Side-chain swaps in a minibinder for thioredoxin

Our target was thioredoxin from Mycoplasma pneumoniae.

The target sequence: MVTEIKSLKQLGELFASNNKVIIDFWAEWCGPCKITGPEFAKAASEVSTVAFAKVNVDEQTDIAAAYKITSLPTIVLFEKGQEKHRAIGFMPKAKIVQLVSQ

The starting minibinder: GKKELAERFLKVAGLNEKEFKKLLKEMGKKLKEKDPNFAEFAENFEGEEELAVAVAAMFESQKEEFKEHFKDEEKFEEAKKIVDELIKEFAQ

Folding the sequences together gives this model.
């Protein structure tokens, strides 16, 4: 299950409740996001120990700015609320699963 | 399904799977700095199991560069329609 983040408060609650969080930063105009999003959702269905979330950067400009999202898609892995990895561009399911399994 | 759509895309593009794999790897080498995740995916592409993902990712990520591969705009538009169907299949 991929949680859609609609506020900084919700994001903070997600970090407080989950040791590992991975976030897909995306937008409707982003071509590669159209493929990465479904791949991300498939990875979420295979890995239950990590919180998967997505952030629409046009709807959540404050969050995108806070994490300095300048290219899309950007996938960010957090551990204990701290950024551990950042990847820009298309990411297939297998790579996402590998990333969160480290 | 997705595999059939990817094979139809290749026919419109005038490519067989071997030629597509070669093109994908060449683009991956060019994009190491610009799109390292796509480059890694392209270098590790093994074939049929990920063909639909590779077709869609290449087309959407590198649309303008890939447009030059098509000999006329009519074939490019046909290819685009196939990718649009692929995206719908991925959204299921």
């Amino acid at each position: 299950m991929v949680t859609e983040i609609k506020s900084l408060k919700q994001l903070g609650e997600l970090f407080a409740s989950n040791n590992k969080v991975i976030i897909d930063f995306w937008a409707e105009w982003c071509g590669p996001c159209k493929i990465t999003g479904p791949e991300f959702a498939k990875a979420a269905s295979e890995v239950s120990t990590v919180a998967f979330a997505k952030v629409n950067v046009d709807e959540q400009t404050d969050i995108a700015a806070a994490y300095k999202i300048t290219s899309l898609p950007t996938i960010v892995l957090f551990e204990k609320g701290q950024e551990k990895h950042r990847a820009i561009g298309f990411m297939p399911k297998a790579k996402i699963v590998q990333l969160v399994s480290q | 399904g997705k595999k059939e759509l990817a094979e139809r895309f290749l026919k419109v593009a005038g490519l067989n799977e071997k030629e597509f794999k070669k093109l994908l790897k060449e683009m991956g080498k060019k994009l190491k700095e610009k799109d390292p995740n796509f480059a890694e995916f392209a270098e590790n592409f093994e074939g049929e199991e990920e063909l639909a993902v590779a077709v869609a990712a290449m087309f959407e990520s590198q649309k303008e560069e890939f447009k030059e591969h098509f000999k006329d705009e009519e074939k490019f538009e046909e290819a685009k329609k196939i990718v649009d169907e692929l995206i719908k299949e991925f959204a299921q």

All the structures and binding effects here were computed rather than measured, so they may be mistaken.

We began with Glu40Asn + Ala56Val. Binder Glu40, on helix 3, had formed a salt bridge with target Lys95, and Ala56, on helix 4, had rested against target Ile35. Should these swaps be adopted, the prediction ran, the target would be held more weakly. No reliable pose emerged. Losing the charge pair or crowding Ile35 could each have been responsible, and neither swap was kept.

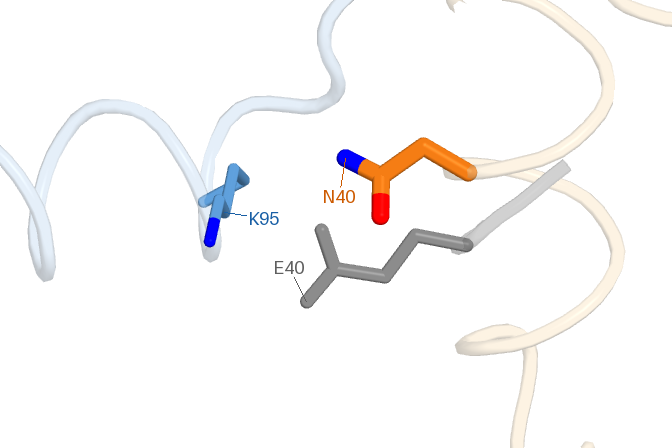
Glu40Asn near target Lys95, with the variant laid onto the earlier pose, the old side chain gray, the new one orange and the target blue. Here and below, any dashes link polar atoms that lie close in one sampled model; a bond that most other predictions lack is treated as absent in the text.

Next came Phe41Val, on helix 3, where the binder's ring had lain against target Phe90 and Pro92. What followed for predicted binding was little net effect. Valine still reached Phe90 but gave up Pro92, while binder Ala57 picked up target Ile35 and binder Glu60 picked up target Pro32. Gains and losses across the interface may have balanced, and the starting design remained the running best.

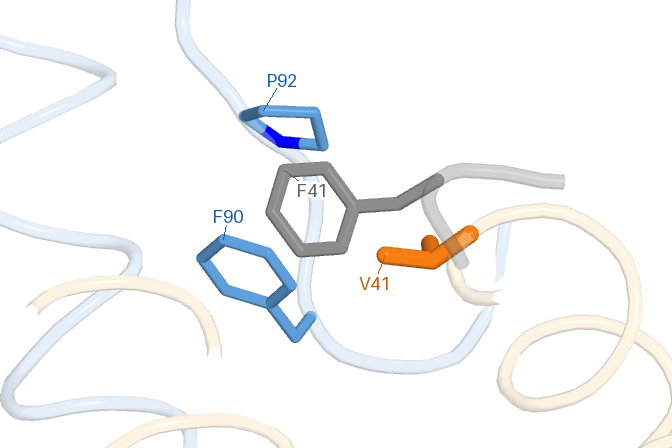
Phe41Val beside target Phe90 and Pro92.

Glu40Tyr + Phe90Trp replaced the partner of target Lys95 together with the binder's own Phe90, which sat on helix 5 against target Ile35 and Pro38. In that event, affinity was expected to decrease. The binder could not be placed with confidence. Tyrosine lacked the charge for a salt bridge and tryptophan needed more room, so either might have hurt. Both were dropped.

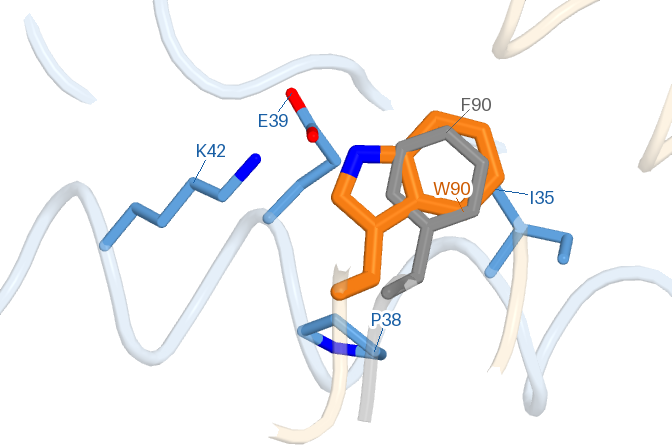
Binder Phe90Trp with target Ile35, Pro38, Glu39 and Lys42.

Asn37Glu changed a helix 3 residue that had made a hydrogen bond to the backbone of target Ile88. Once it was in the sequence, computed affinity was lower, and the swap was set aside. There was no dependable structure to inspect. Still, an asparagine amide can donate a hydrogen bond to a backbone carbonyl, and the longer, negatively charged glutamate probably could not fill that role.

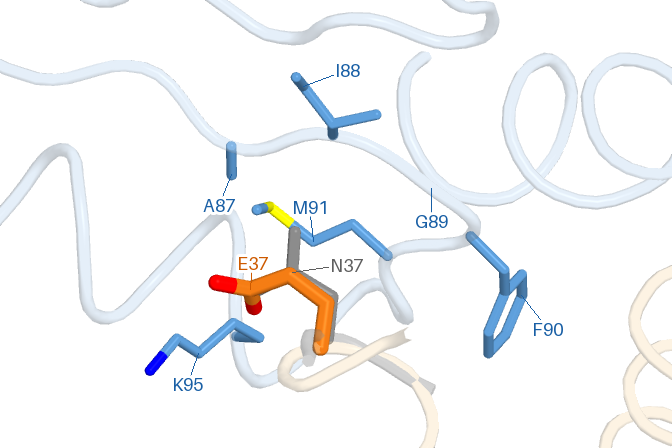
Asn37Glu with target Ala87 through Met91, and Lys95.

Then Val53Leu was tried, at a helix 4 position that had leaned on target Phe90. Binding rose, according to the model. Leucine kept that contact and also reached target Glu39, so its extra carbon plausibly filled space that valine had left open. This variant became the running best.

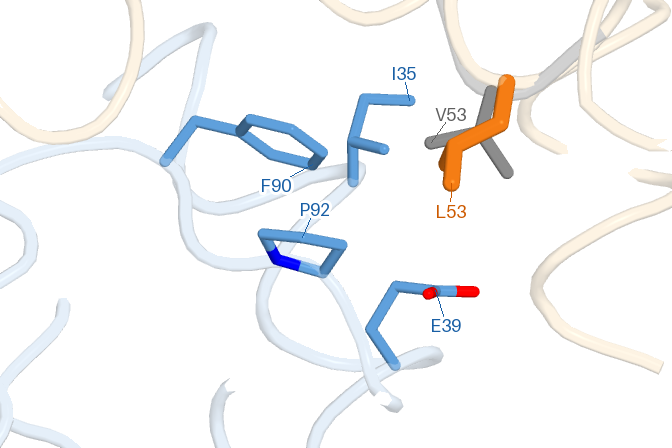
Val53Leu among target Ile35, Glu39, Phe90 and Pro92.

On that background, Phe41Ile removed the binder ring that had covered target Phe90 and Pro92. With this swap, predicted binding weakened sharply, and phenylalanine stayed. No trustworthy pose was found. A branched side chain may have been a poor substitute for a flat ring, but valine had been tolerated in the starting design, and the contacts did not explain the difference.

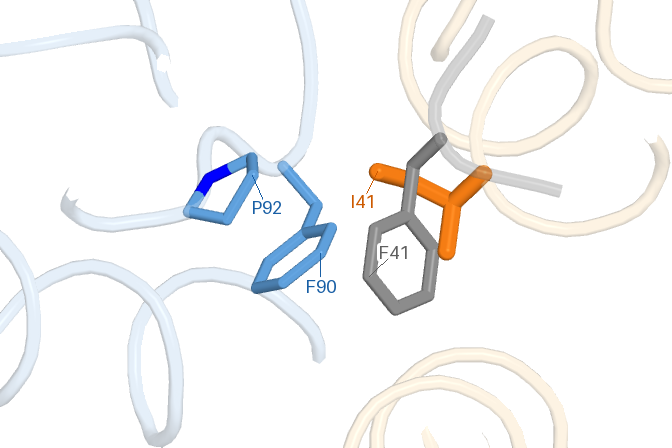
Phe41Ile beside target Phe90 and Pro92.

Phe41Tyr added a hydroxyl to that same ring, the neighbor of target Phe90 and Pro92. Should it be adopted, the model indicated, the target would be held more tightly. Tyrosine touched the same residues, presumably preserving the aromatic packing. No new hydrogen bond to the target appeared, so the source of the gain was unclear. Tyr41 joined Leu53 in the running best.

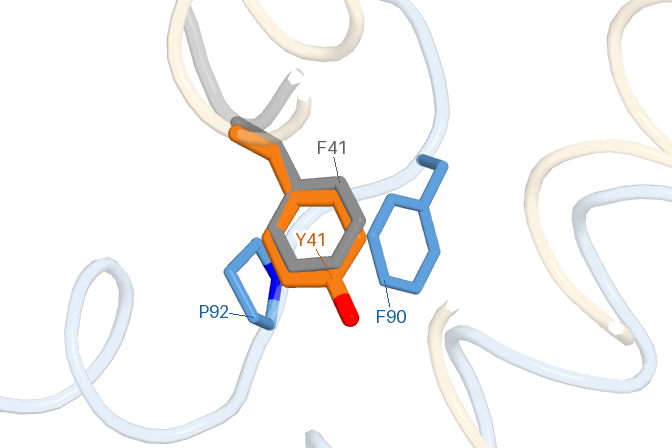
Phe41Tyr beside target Phe90 and Pro92.

The binder was then changed by Ser61Trp, on helix 4, where serine had only grazed target Pro32 and Phe90. What followed was a predicted impairment of binding. Tryptophan pressed against target Pro32, Gly89 and Phe90, but the binder's Phe90 came away from target Pro38. The large ring may have bought local contact at the expense of the fit elsewhere, and it was not kept.

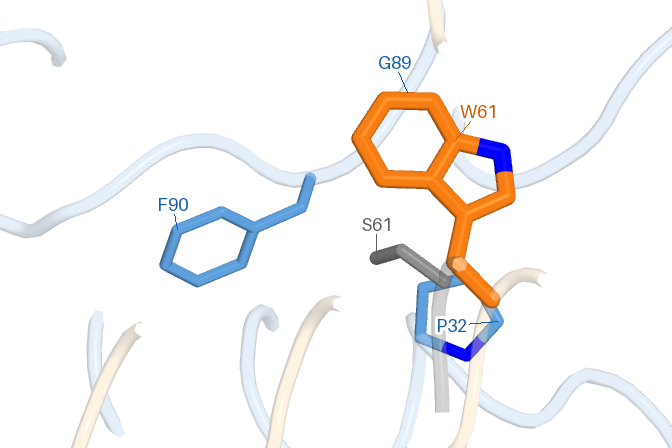
Ser61Trp with target Pro32, Gly89 and Phe90.

Ser61Ile + Phe90Leu altered that lightly engaged serine along with the binder's helix 5 ring, which had rested on target Pro38. With both in place, affinity was expected to increase. Ile61 settled against target Pro32, and the backbone of Leu90 formed a hydrogen bond with target Lys42. Elsewhere, binder Asp35 gained contact with target Gly89 and a hydrogen bond to the backbone of target Phe90, while binder Asn37 closed onto target Ile88. Medium-sized hydrophobic side chains may have let the whole binder seat better, though neither swap could be credited alone. Both entered the running best.

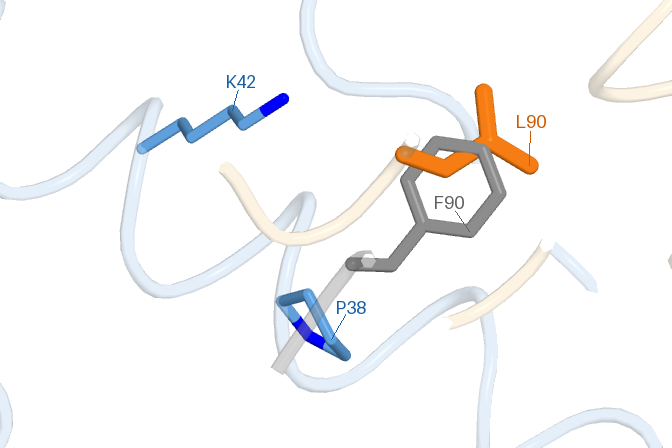
Binder Phe90Leu with target Pro38 and Lys42.

Ile87Leu + Ala91Met both fell on helix 5, where Ile87 had lain against target Lys34 and Ile35, and Ala91 against target Pro38. Once they were in the sequence, predicted affinity was much lower. Met91 still met Pro38, but Leu87 only brushed its partners, and binder Ala56 lost target Ile35. Either the altered branching or the longer methionine could have loosened this patch. The pair was discarded.

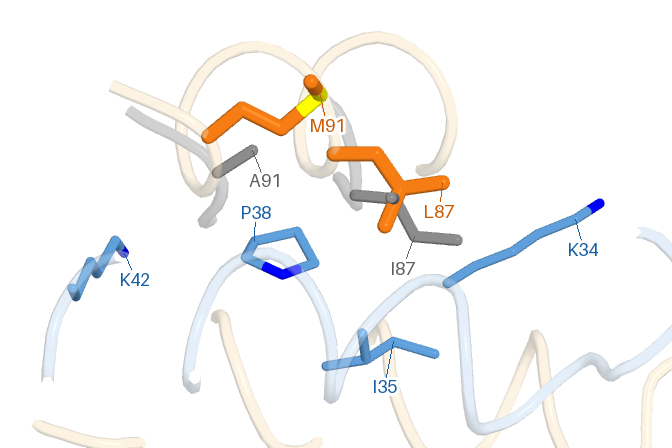
Ile87Leu + Ala91Met with target Lys34, Ile35, Pro38 and Lys42.

Asn37Phe + Ala56Val was tried next. By now binder Asn37 was nestled against target Ile88 and Gly89 and hydrogen-bonded to their backbone, while Ala56 still touched target Ile35. Binding dropped steeply in the model, and no pose was convincing. Phenylalanine could not supply the amide's hydrogen bonds, a likely cost, although valine may also have crowded its site. The running best stood.

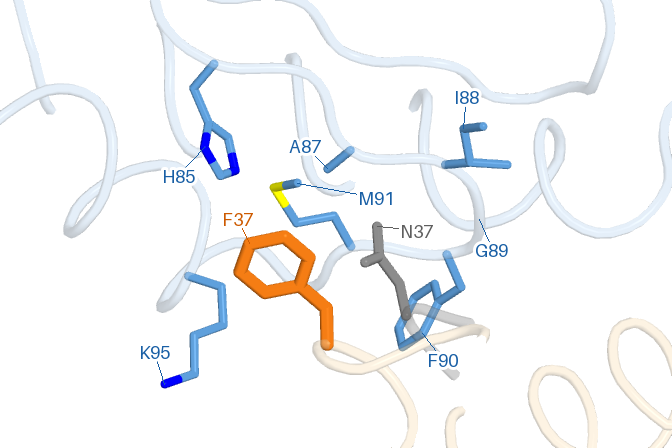
Asn37Phe with target His85, Ala87 through Met91, and Lys95.

Ala91Leu enlarged the small helix 5 residue next to target Pro38. With this swap alone, modelled binding weakened greatly. Leucine kept the Pro38 contact, and binder Leu53 and Ala57 gained target Ile35, but binder Asn37 lost its packing against target Ile88 and Gly89 and its hydrogen bond to Gly89. Extra bulk here may have tilted the binder away from that backbone. Alanine stayed.

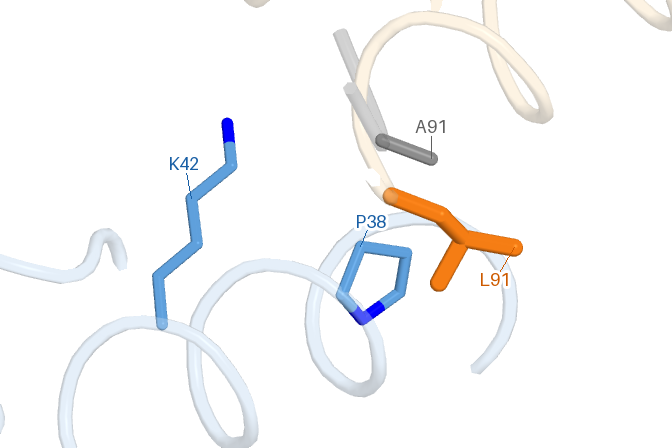
Ala91Leu with target Pro38 and Lys42.

Asp35Leu changed a binder loop residue that had touched target Gly89 and Phe90 and made a hydrogen bond to the latter's backbone. Should it be adopted, the calculation said, the target would be held more weakly. Leucine merely skimmed target Ile88 and Gly89, and binder Asn37 lost hydrogen bonds to both. The aspartate had probably helped pin this stretch of the binder in place, and it was retained.

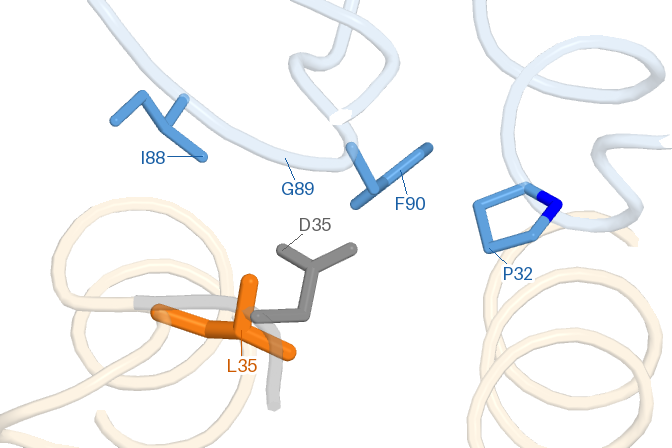
Asp35Leu with target Pro32, Ile88, Gly89 and Phe90.

Leu53Arg + Ala57Glu put charges on helix 4, where both old residues had contacted target Phe90 and Leu53 had also reached target Glu39. What followed for predicted binding was severe impairment, with no reliable placement of the binder. Arginine might in principle have paired with Glu39, but burying long, charged side chains against a phenyl ring was probably too costly. Neither swap went forward.

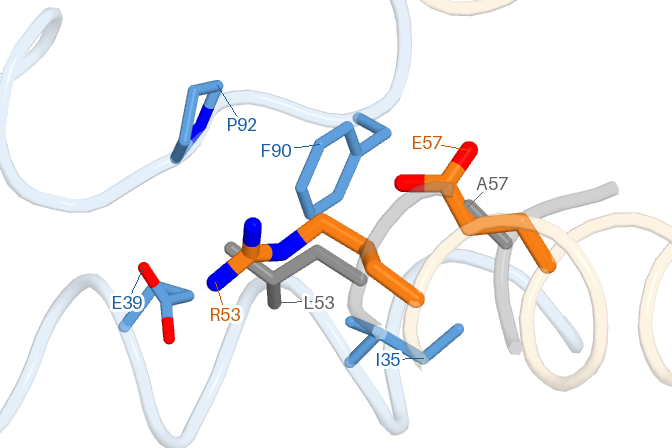
Leu53Arg + Ala57Glu among target Ile35, Glu39, Phe90 and Pro92.

Tyr41Leu returned to the helix 3 ring lying on target Phe90 and Pro92. In this case, affinity was expected to decrease markedly. Leucine held only Phe90. Binder Asn37 shifted toward target Phe90 and Pro92, and both it and binder Asp35 lost hydrogen bonds to the target backbone. Tyrosine may have supported those neighbors in this design, although the earlier valine result showed that a ring was not always needed. Tyr41 was kept.

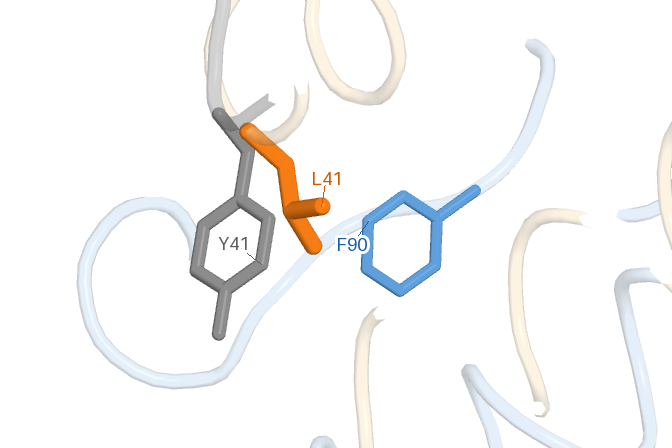
Tyr41Leu beside target Phe90, with the old binder laid onto the new pose.

Pro36Tyr was tried on helix 3, where proline had sat against target Ile88. Binding fell a long way, according to the model. Tyrosine found no lasting contact with the target, and binder Asn37 lost its packing against target Ile88 and Gly89 along with its hydrogen bond to Gly89. Proline's compact, rigid ring had likely helped position its neighbor. The running best was unchanged.

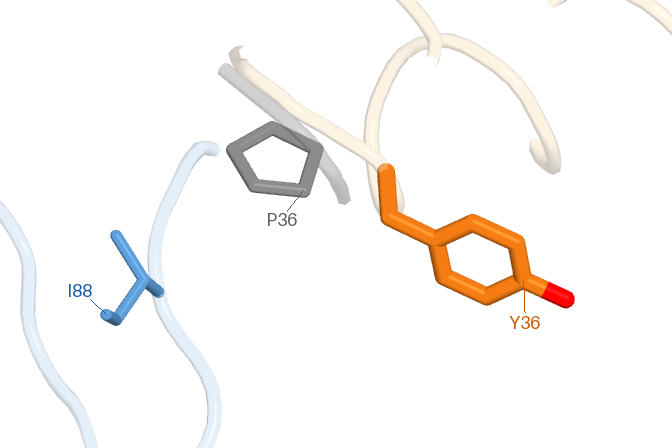
Pro36Tyr beside target Ile88.

The best design overall therefore carried Phe41Tyr + Val53Leu + Ser61Ile + Phe90Leu. It was predicted to bind far better than the start, and its interface was modelled with confidence.

The final sequence: GKKELAERFLKVAGLNEKEFKKLLKEMGKKLKEKDPNFAEYAENFEGEEELALAVAAMFEIQKEEFKEHFKDEEKFEEAKKIVDELIKELAQ

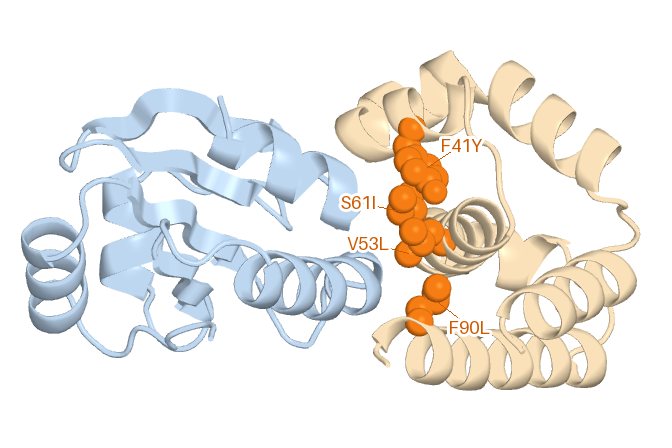
The whole final complex, with the target pale blue, the binder pale orange and the side chains that differ from the start as orange spheres.

So what did this target want from a binder? Along the backbone of target Ile88, Gly89 and Phe90, the predictions favored binder Asp35, Pro36 and Asn37: short hydrogen-bonding side chains on either side of a rigid proline. Around the ring of target Phe90 they favored uncharged packing, with tyrosine at binder position 41, also reaching target Pro92, leucine at 53 and alanine at 57. Binder Phe38 lay there too, but was never varied.

On the target helix running through Pro32, Ile35 and Pro38, the predictions favored small or medium hydrophobic side chains: binder Ala56, Ile87 and Ala91, with Ile61 and Leu90 supported only as a pair. Binder Glu40 and Glu60 formed salt bridges with target Lys95 and Lys34, respectively. Their individual worth, like that of Ala56, Ala57 and Ile87, was never isolated.

The predictions went against bulk such as tryptophan at binder position 61 or leucine at 91, charges at 53 and 57 together, isoleucine or leucine at 41, and every replacement tried at 35 through 37. Above all, they favored side chains that fitted their own site while leaving the rest of the interface seated, especially the hydrogen bonds to the target's backbone.